# A nanobody against a TusA-related sulfurtransferase

The nanobody covers a surface of a gammaproteobacterial TusA-related sulfurtransferase made up of a short N-terminal helix, the loop after it and the face of the neighbouring β-strands. All structures here are models, and every effect on binding is predicted rather than measured.

Target sequence: MFDEKSELQPDQCLDARGLACPLPLLRAKVALNGMQSGQLLYLVATDAGSQRDIARFAELAGHELLQAEEREGEFHYWLRKA

Starting nanobody: QVQLVESGGALVQPGGSLRLSCAASGFTQKILLSRWYRQAPGKEREWVAGMMSPGGRTSYEDSVKGRFTISRDDARNTVYLQMNSLKPEDTAVYYCNVPTNPSYWGQGTQVTVSS

Structure prediction before any mutation:
């Protein structure tokens, strides 16, 4: 279960706001490549296309998309590296 | 030249209050998440509180809920920890943290709660 405490304990944060697709996804790939299995990435984006890009990427790459939220035009993602 | 500098640690009586500050400088990107950790002698460092800039979301370790409040002054690029109703078990070195790549830590500020 992913809870409020876990949301504030990522191993790395990535600010992808203002970036158009596919840049949020590409930046997330770069970040995850530098992380160890089991580590948590948090990122925030403003392009709505990131929703499909991030979800599909997590599924295809085997990363776990623990939570995705939309708040006030910002899209938030928590990914656990496979 | 990224720096995090904690201040405000002191000796206080049980039941007292303190406000810790963490001044951030040298960051080229907006800070998304600021956290406070503490480490008591002989123990592992433990998470105390966190604040996420987008949305202002905060969360706290169970033993400090209702007593500690994390806040931020964007104009000063400073994060605070208001600590009320202090107990001897709150005695520790308090560190602030920003989890970028690399993750940045302050050098810590000592809080001692003793009668």
């Amino acid at each position: 279960m992913f809870d409020e405490k876990s949301e504030l304990q990522p191993d790395q944060c990535l600010d992808a706001r203002g970036l158009a697709c596919p840049l949020p996804l590409l930046r997330a790939k770069v970040a995850l490549n530098g992380m160890q299995s089991g580590q948590l990435l948090y990122l925030v984006a403003t392009d709505a296309g990131s929703q499909r890009d991030i979800a599909r990427f997590a599924e295809l790459a085997g990363h776990e998309l623990l939570q995705a939220e939309e708040r006030e035009g910002e899209f938030h993602y928590w990914l656990r590296k496979a | 030249q990224v720096q995090l500098v904690e201040s405000g640690g002191a000796l206080v009586q049980p039941g007292g209050s303190l406000r810790l500050s963490c001044a951030a400088s040298g960051f080229t990107q907006k800070i998304l998440l600021s956290r406070w950790y503490r480490q008591a002698p002989g123990k592992e460092r433990e998470w105390v509180a966190g604040m996420m800039s987008p949305g202002g979301r905060t969360s706290y370790e169970d033993s400090v809920k209702g007593r500690f409040t994390i806040s931020r002054d964007d104009a000063r690029n400073t994060v605070y920890l208001q600590m009320n109703s202090l107990k001897p078990e709150d005695t520790a070195v308090y560190y602030c943290n920003v989890p970028t790549n690399p993750s940045y830590w302050g050098q810590g500020t000592q809080v001692t709660v003793s009668s």

Residues are numbered sequentially along each chain, without an antibody numbering scheme. Substitutions are always in the binder, and each mutant is compared with the working design, the best so far.

## The Leu8–Cys13 segment and its neighbours

The first mutant combines p.Leu33Ala in CDR1 with p.Met52Leu in CDR2. Leu33 rests on the target's Leu8, Pro10 and Cys13, and Met52 on its Leu8, Tyr42 and Trp78. Computed binding goes down. Leu52 keeps methionine's partners, but Ala33 only grazes Pro10 and Cys13, and the binder's Arg35 loses its hydrogen bond to the Leu8 backbone. An underfilled site at 33 is a plausible cause, though neither substitution is isolated.

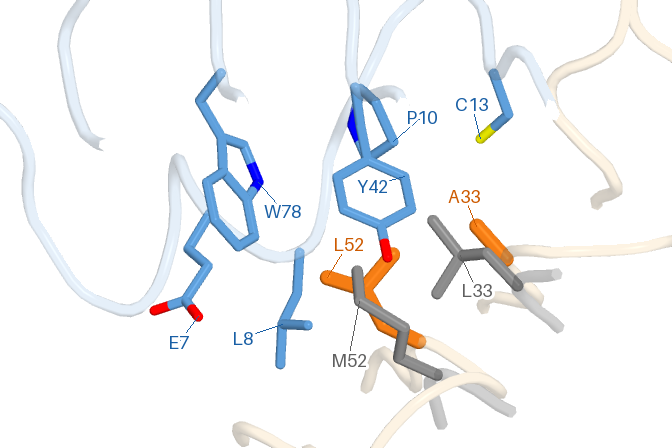
The sites of p.Leu33Ala and p.Met52Leu beside Leu8, Pro10, Cys13, Tyr42 and Trp78, with old side chains gray, new ones orange and target residues blue. Dashes in these pictures mark polar contacts in a single prediction; the text goes by what most predictions agree on, which may be fewer bonds.

In CDR3, p.Thr100Ser alters a residue with no stable target contact. Predicted binding is improved, and this becomes the working design. Ser100 only brushes the target's Asp11, Gln12 and Cys13, but the binder's Asn101 gains a hydrogen bond to Gln12. Removing the methyl branch may help the loop settle.

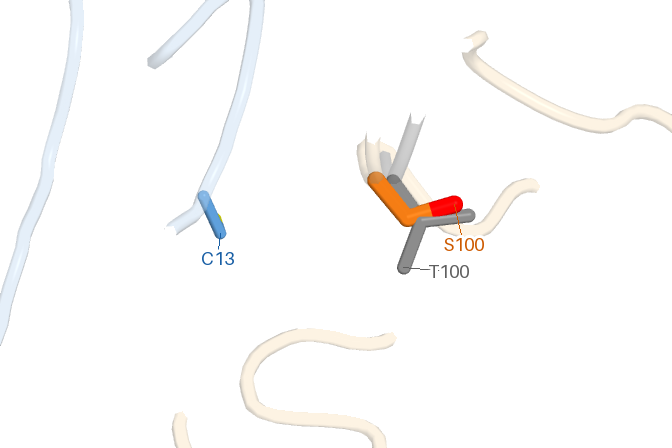
The p.Thr100Ser site beside target Cys13.

Next, p.Leu33Phe enlarges the residue on the target's Leu8, Pro10 and Cys13, while p.Gly55Thr adds a side chain where glycine skims target Arg71. The result is a large predicted loss. Thr55 packs against Arg71 and hydrogen-bonds to it through its own backbone. Phe33 trades Leu8 for Tyr42, however, and the Arg35–Leu8 bond and salt bridges to the target's Lys5 and Glu7 disappear. The ring may be pushing the helix away.

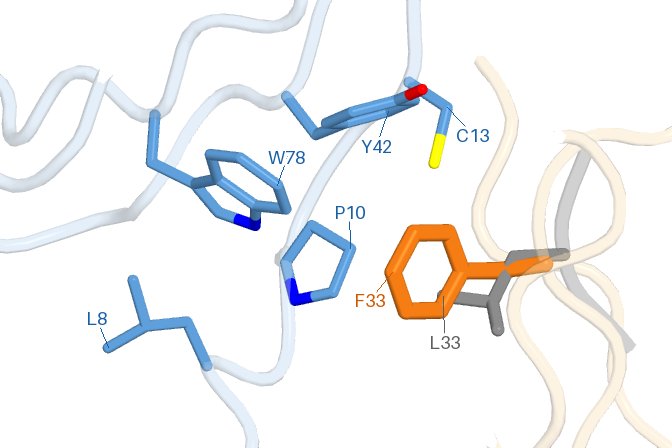
The p.Leu33Phe site among target Leu8, Pro10, Cys13, Tyr42 and Trp78.

Another mutant pairs p.Lys30Pro with p.Pro99Ile. Lys30 lies at the fringe of the target's Asp15 and Arg17, while Pro99 packs on Cys13 and shares a main-chain hydrogen bond with it. It ranks far worse. Ile99 retains the packing but not the bond, and binder Asn101 leaves Gln12. Removing one proline and adding another could reshape either loop.

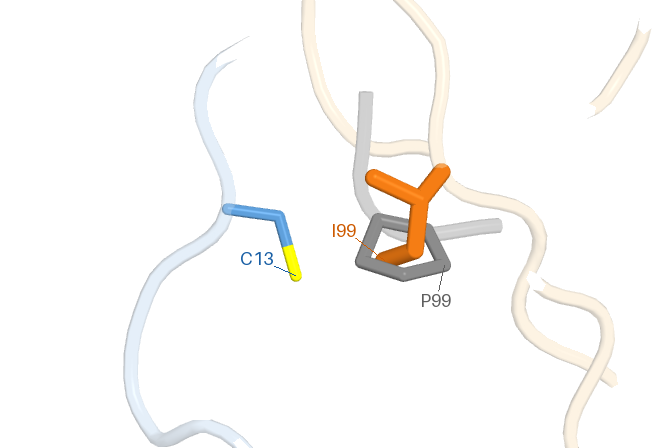
The p.Pro99Ile site at target Cys13, with the old binder superposed on the new pose.

In CDR2, p.Gly55Phe replaces the glycine near target Arg71, and p.Ser59Val a serine lying against target Lys5. Computed binding goes up, and both are carried forward. Phe55 spreads over the target's Glu69, Arg71, His76 and Trp78, and Val59 over Glu4, Lys5 and Leu8. Binder Ser100 also gains a backbone bond to Cys13. Added nonpolar contact probably helps, but the credit cannot be divided.

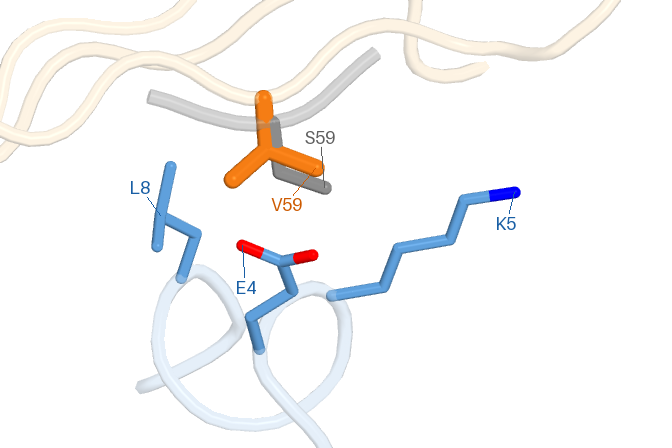
The p.Ser59Val site against target Glu4, Lys5 and Leu8.

## The hydrophobic patch around Cys13 and Tyr42

With p.Leu33Asp and p.Ser100Gly, the changes fall on the leucine covering the target's Leu8, Pro10 and Cys13 and the serine whose backbone bonds to Cys13. Predicted binding is sharply reduced. The model finds no reliable placement, so new contacts cannot be read. Burying a carboxylate in a nonpolar site is likely costly, and glycine may loosen CDR3.

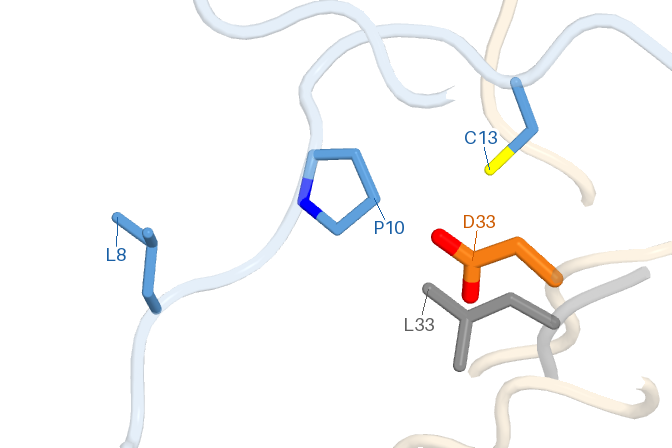
The p.Leu33Asp site with target Leu8, Pro10 and Cys13.

The same leucine changes in p.Leu33Trp, joined by p.Phe55Tyr at the ring lying on the target's Glu69, Arg71, His76 and Trp78. This mutant ranks much worse. Tyr55 hydrogen-bonds to Glu69 but leaves Trp78. Trp33 reaches the target's Phe2, Gln9 and Tyr42, yet loses Leu8, as does the binder's Arg35. The resemblance to Phe33 suggests that aromatic rings fit poorly here.

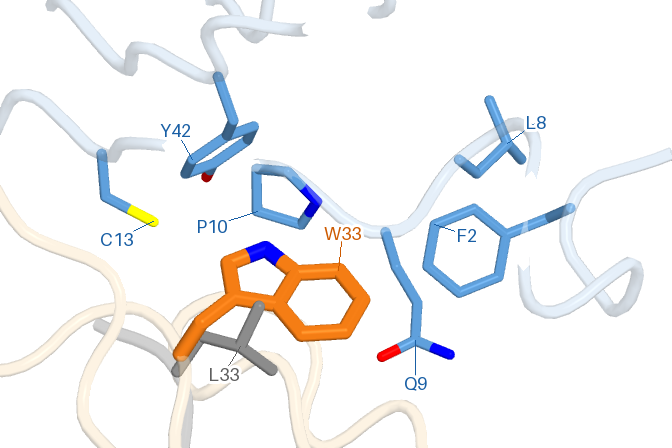
The p.Leu33Trp site amid target Phe2, Leu8, Gln9, Pro10, Cys13 and Tyr42.

Next door, p.Leu32Met alone replaces a leucine seated on the target's Cys13, Asp15, Tyr42 and Val44. Computed binding drops steeply. Met32 keeps those partners and adds Leu14, while the Ser100–Cys13 backbone bond is lost. The contacts hardly explain so large an effect, but leucine's branched shape may fit better than a flexible chain.

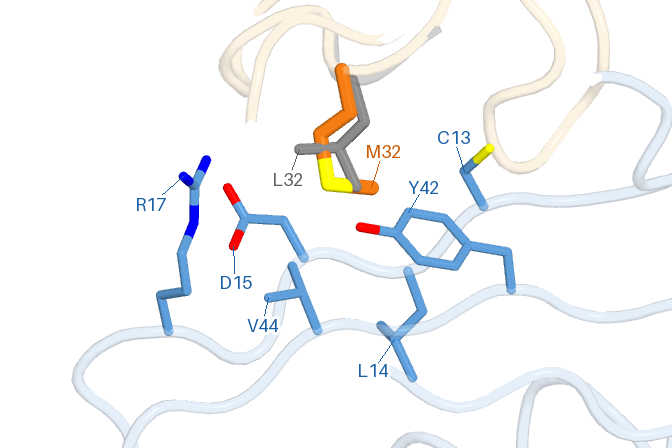
The p.Leu32Met site over target Cys13, Leu14, Asp15, Tyr42 and Val44.

The substitution p.Leu32Val shortens that same side chain, and p.Asn101Asp puts a charge on the residue hydrogen-bonded to target Gln12. A large predicted loss follows. Val32 no longer reaches Val44, Asp101 touches Gln12 without bonding to it, and the Ser100–Cys13 bond again goes. Position 32 may need both leucine's reach and its shape, although Asp101 could contribute.

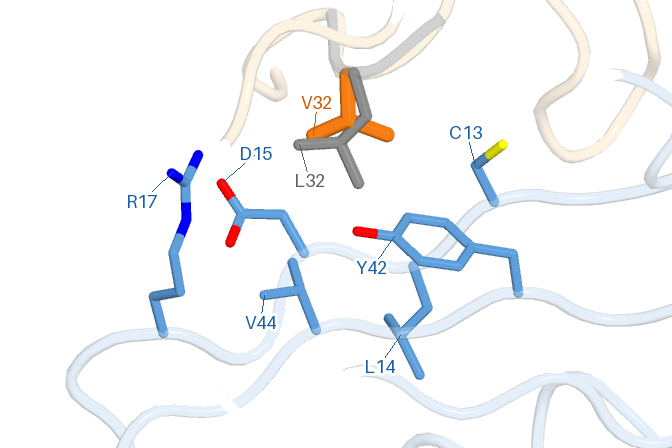
The p.Leu32Val site over target Cys13, Asp15, Tyr42 and Val44.

## The rim, from Gln12 to His76

At the CDR3 edge, p.Pro102Arg replaces a proline in faint contact with target Gln12. The mutant ranks better and becomes the working design. Arg102 only skims the target's Asp11 and Gln12, with no salt bridge. Binder Asn101 now bonds to Gln12 through its backbone, and Pro99 loses its bond to Cys13. The contacts leave the gain unexplained, though a freer backbone or a positive charge near Asp11 may help.

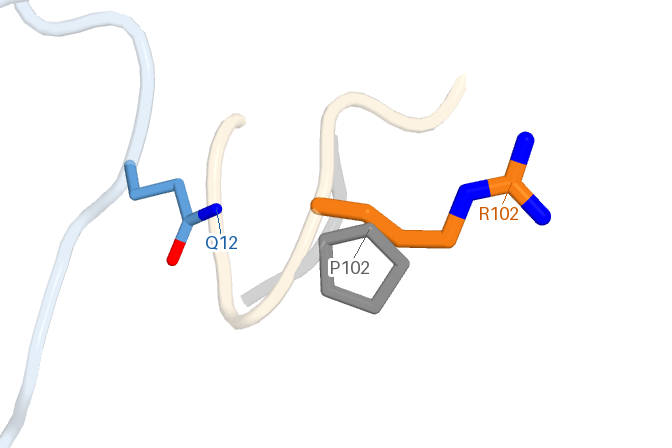
The p.Pro102Arg site near target Gln12.

Then come p.Met52Tyr and p.Phe55Glu, where methionine now touches the target's Tyr42 and phenylalanine its Arg71, His76 and Trp78. Predicted binding is greatly reduced. Tyr52 contacts Tyr42 and Trp78. Glu55 forms a salt bridge with Arg71, but gives up His76 and Trp78 and approaches the target's Glu74. Repulsion at 55 or crowding at 52 could be responsible.

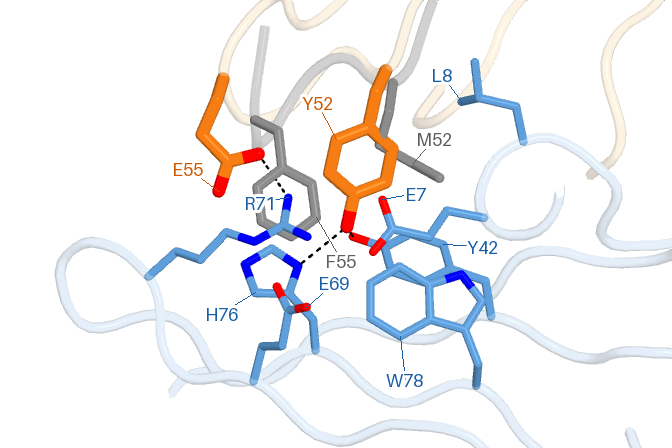
The p.Met52Tyr and p.Phe55Glu sites with target Tyr42, Glu69, Arg71, His76 and Trp78.

One mutant carries p.Gln29Leu and p.Arg57Tyr. Gln29 hydrogen-bonds to the target backbone at Cys13 and Asp15, while Arg57 forms a salt bridge with Glu7 and sits near the like-charged Arg71. Computed binding falls a long way. The nanobody adopts a different pose, with Leu29 making no lasting contact and Tyr57 against the target's Phe2, Arg17, Glu74 and His76. The lost polar links probably helped set its orientation.

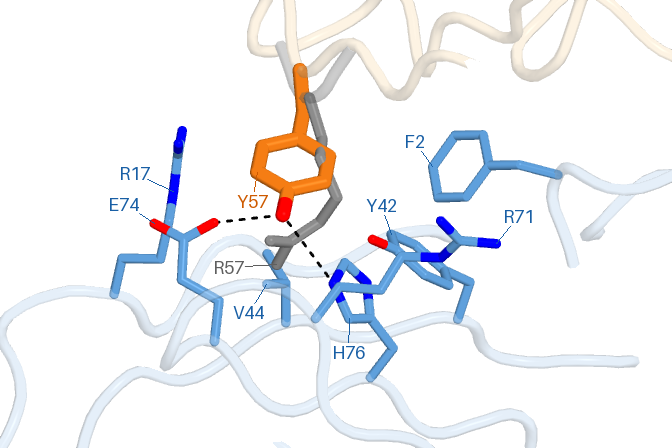
The p.Arg57Tyr site with target Phe2, Arg17, Glu74 and His76, the old binder overlaid on the new pose.

Back in CDR3, p.Ser100Tyr enlarges the residue whose main chain bonds to target Cys13. This gives a predicted loss. The bond survives, but the ring adds no packing and binder Gln29 loses its bonds to Cys13 and Asp15. Since serine also outranks threonine, a small side chain seems to suit this spot.

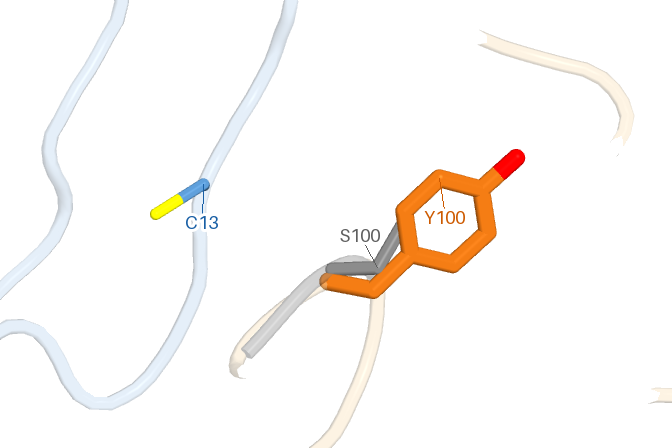
The p.Ser100Tyr site next to target Cys13.

The pair p.Lys30His and p.Pro54Val alters peripheral residues: Lys30 grazes the target's Asp15 and Arg17, and Pro54 its Arg17, Tyr42, Glu74 and His76. Predicted binding is essentially unchanged, and neither is kept. Val54 settles against His76 while His30 stays marginal, suggesting some tolerance at both sites.

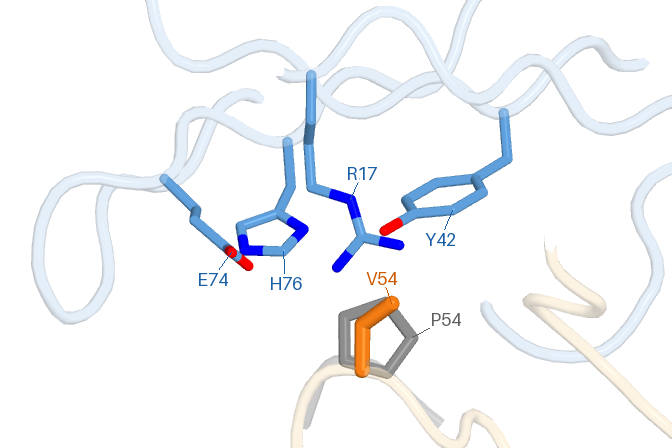
The p.Pro54Val site near target Arg17, Tyr42, Glu74 and His76.

## The Arg71–Trp78 face and the adjoining helix

On its own, p.Phe55Asn removes the ring from the target's Arg71, His76 and Trp78. The mutant ranks about the same, so Phe55 stays. The Asn55 backbone bonds to Arg71, while the binder's Met52 regains Trp78 and Arg57 pairs with Glu69. These contacts may compensate. The ring appears dispensable, which cautions against crediting it alone for the earlier predicted gain.

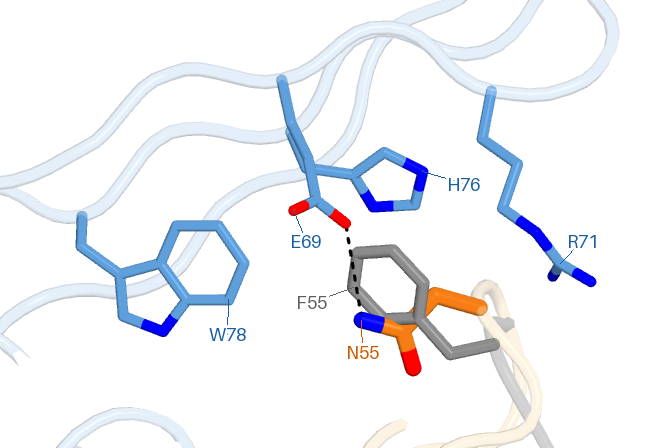
The p.Phe55Asn site by target Glu69, Arg71, His76 and Trp78.

With p.Phe55Trp, a bigger ring replaces the one on those same target residues. Computed binding holds about level, and the substitution is not adopted. Trp55 contacts Arg71 and His76 but not Trp78, so the extra bulk apparently finds nothing more to fill.

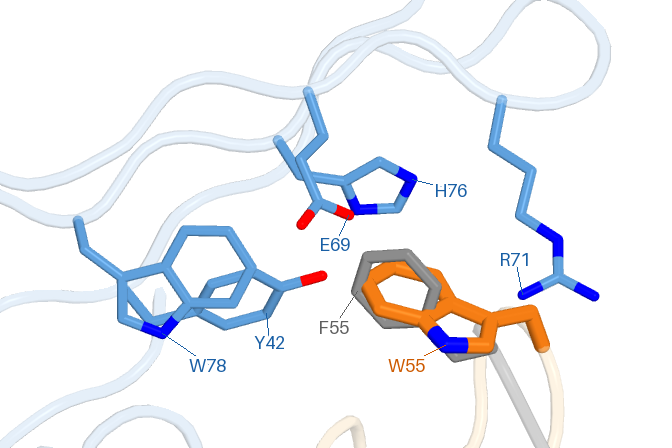
The p.Phe55Trp site with target Tyr42, Glu69, Arg71, His76 and Trp78.

Next, p.Phe55Asn again takes the ring off that face, this time with p.Arg35Pro, replacing the arginine that hydrogen-bonds to the target backbone at Leu8 and Pro10. There is a severe predicted loss. No dependable pose emerges. Because Asn55 alone is neutral, Pro35 is the likely cause: it cannot donate those bonds and may distort its own β-strand.

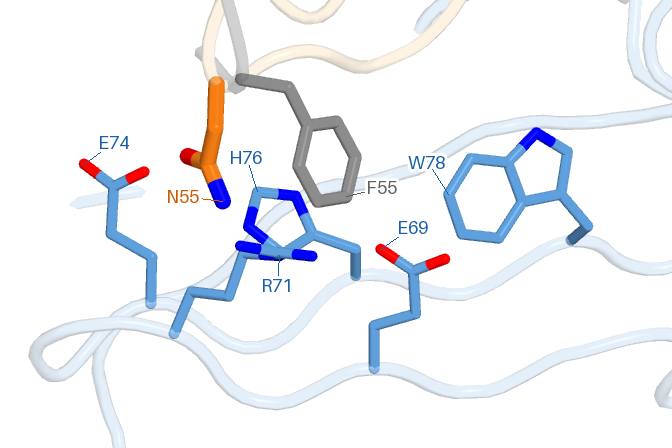
The p.Phe55Asn site facing target Glu69, Arg71, Glu74, His76 and Trp78.

The combination of p.Leu33Ile and p.Met52Leu changes the leucine on the target's Leu8, Pro10 and Cys13 and the methionine on Tyr42. Predicted binding is improved, and both are kept. Ile33 retains leucine's partners and adds Tyr42, while Leu52 spans Leu8, Tyr42 and Trp78. Together they seem to fill the patch more snugly. Leu52 also appears in the poorer Ala33 mutant, which points to alanine as the problem there, although the backgrounds differ.

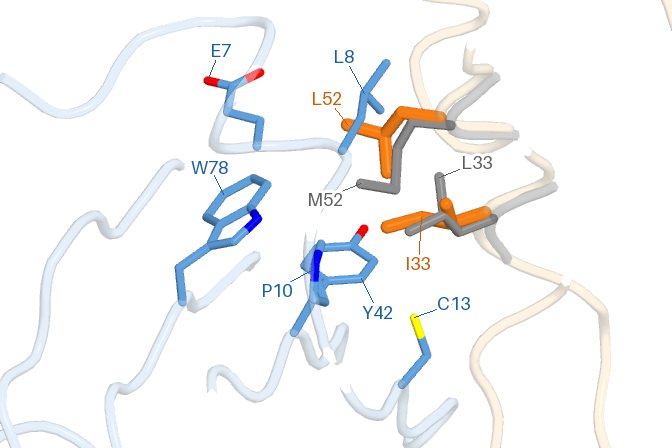
The p.Leu33Ile and p.Met52Leu sites against target Leu8, Pro10, Cys13, Tyr42 and Trp78.

## The whole interface

This last mutant is the best overall. It carries p.Leu33Ile, p.Met52Leu, p.Gly55Phe, p.Ser59Val, p.Thr100Ser and p.Pro102Arg, ranks far better than the start, and has a confidently modelled interface.

Final nanobody: QVQLVESGGALVQPGGSLRLSCAASGFTQKILISRWYRQAPGKEREWVAGMLSPFGRTVYEDSVKGRFTISRDDARNTVYLQMNSLKPEDTAVYYCNVPSNRSYWGQGTQVTVSS

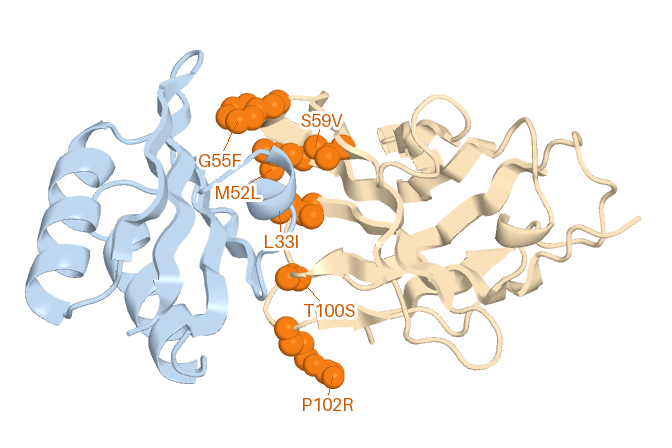
The final complex, with the target pale blue, the binder pale orange and side chains that differ from the start as orange spheres.

The predictions favor medium-sized, branched aliphatic side chains over the target's Leu8, Pro10, Cys13, Tyr42, Val44 and Trp78: leucine at binder positions 32 and 52, and isoleucine at 33. Around this core, they favor keeping Gln29 and Arg35 bonded to the target backbone, Arg57 paired with Glu7, and Val59 against the helix. In CDR3 they favor Pro99 and a small Ser100 along Cys13, Asn101 at Gln12, and arginine over proline at 102. Position 55 accepts phenylalanine, tryptophan or asparagine about equally.

The clearest things to avoid are methionine at 32, tyrosine at 100 and proline at 35. Alanine, aspartate or an aromatic ring at 33, valine at 32 and glutamate at 55 also accompany predicted losses, though only in paired substitutions.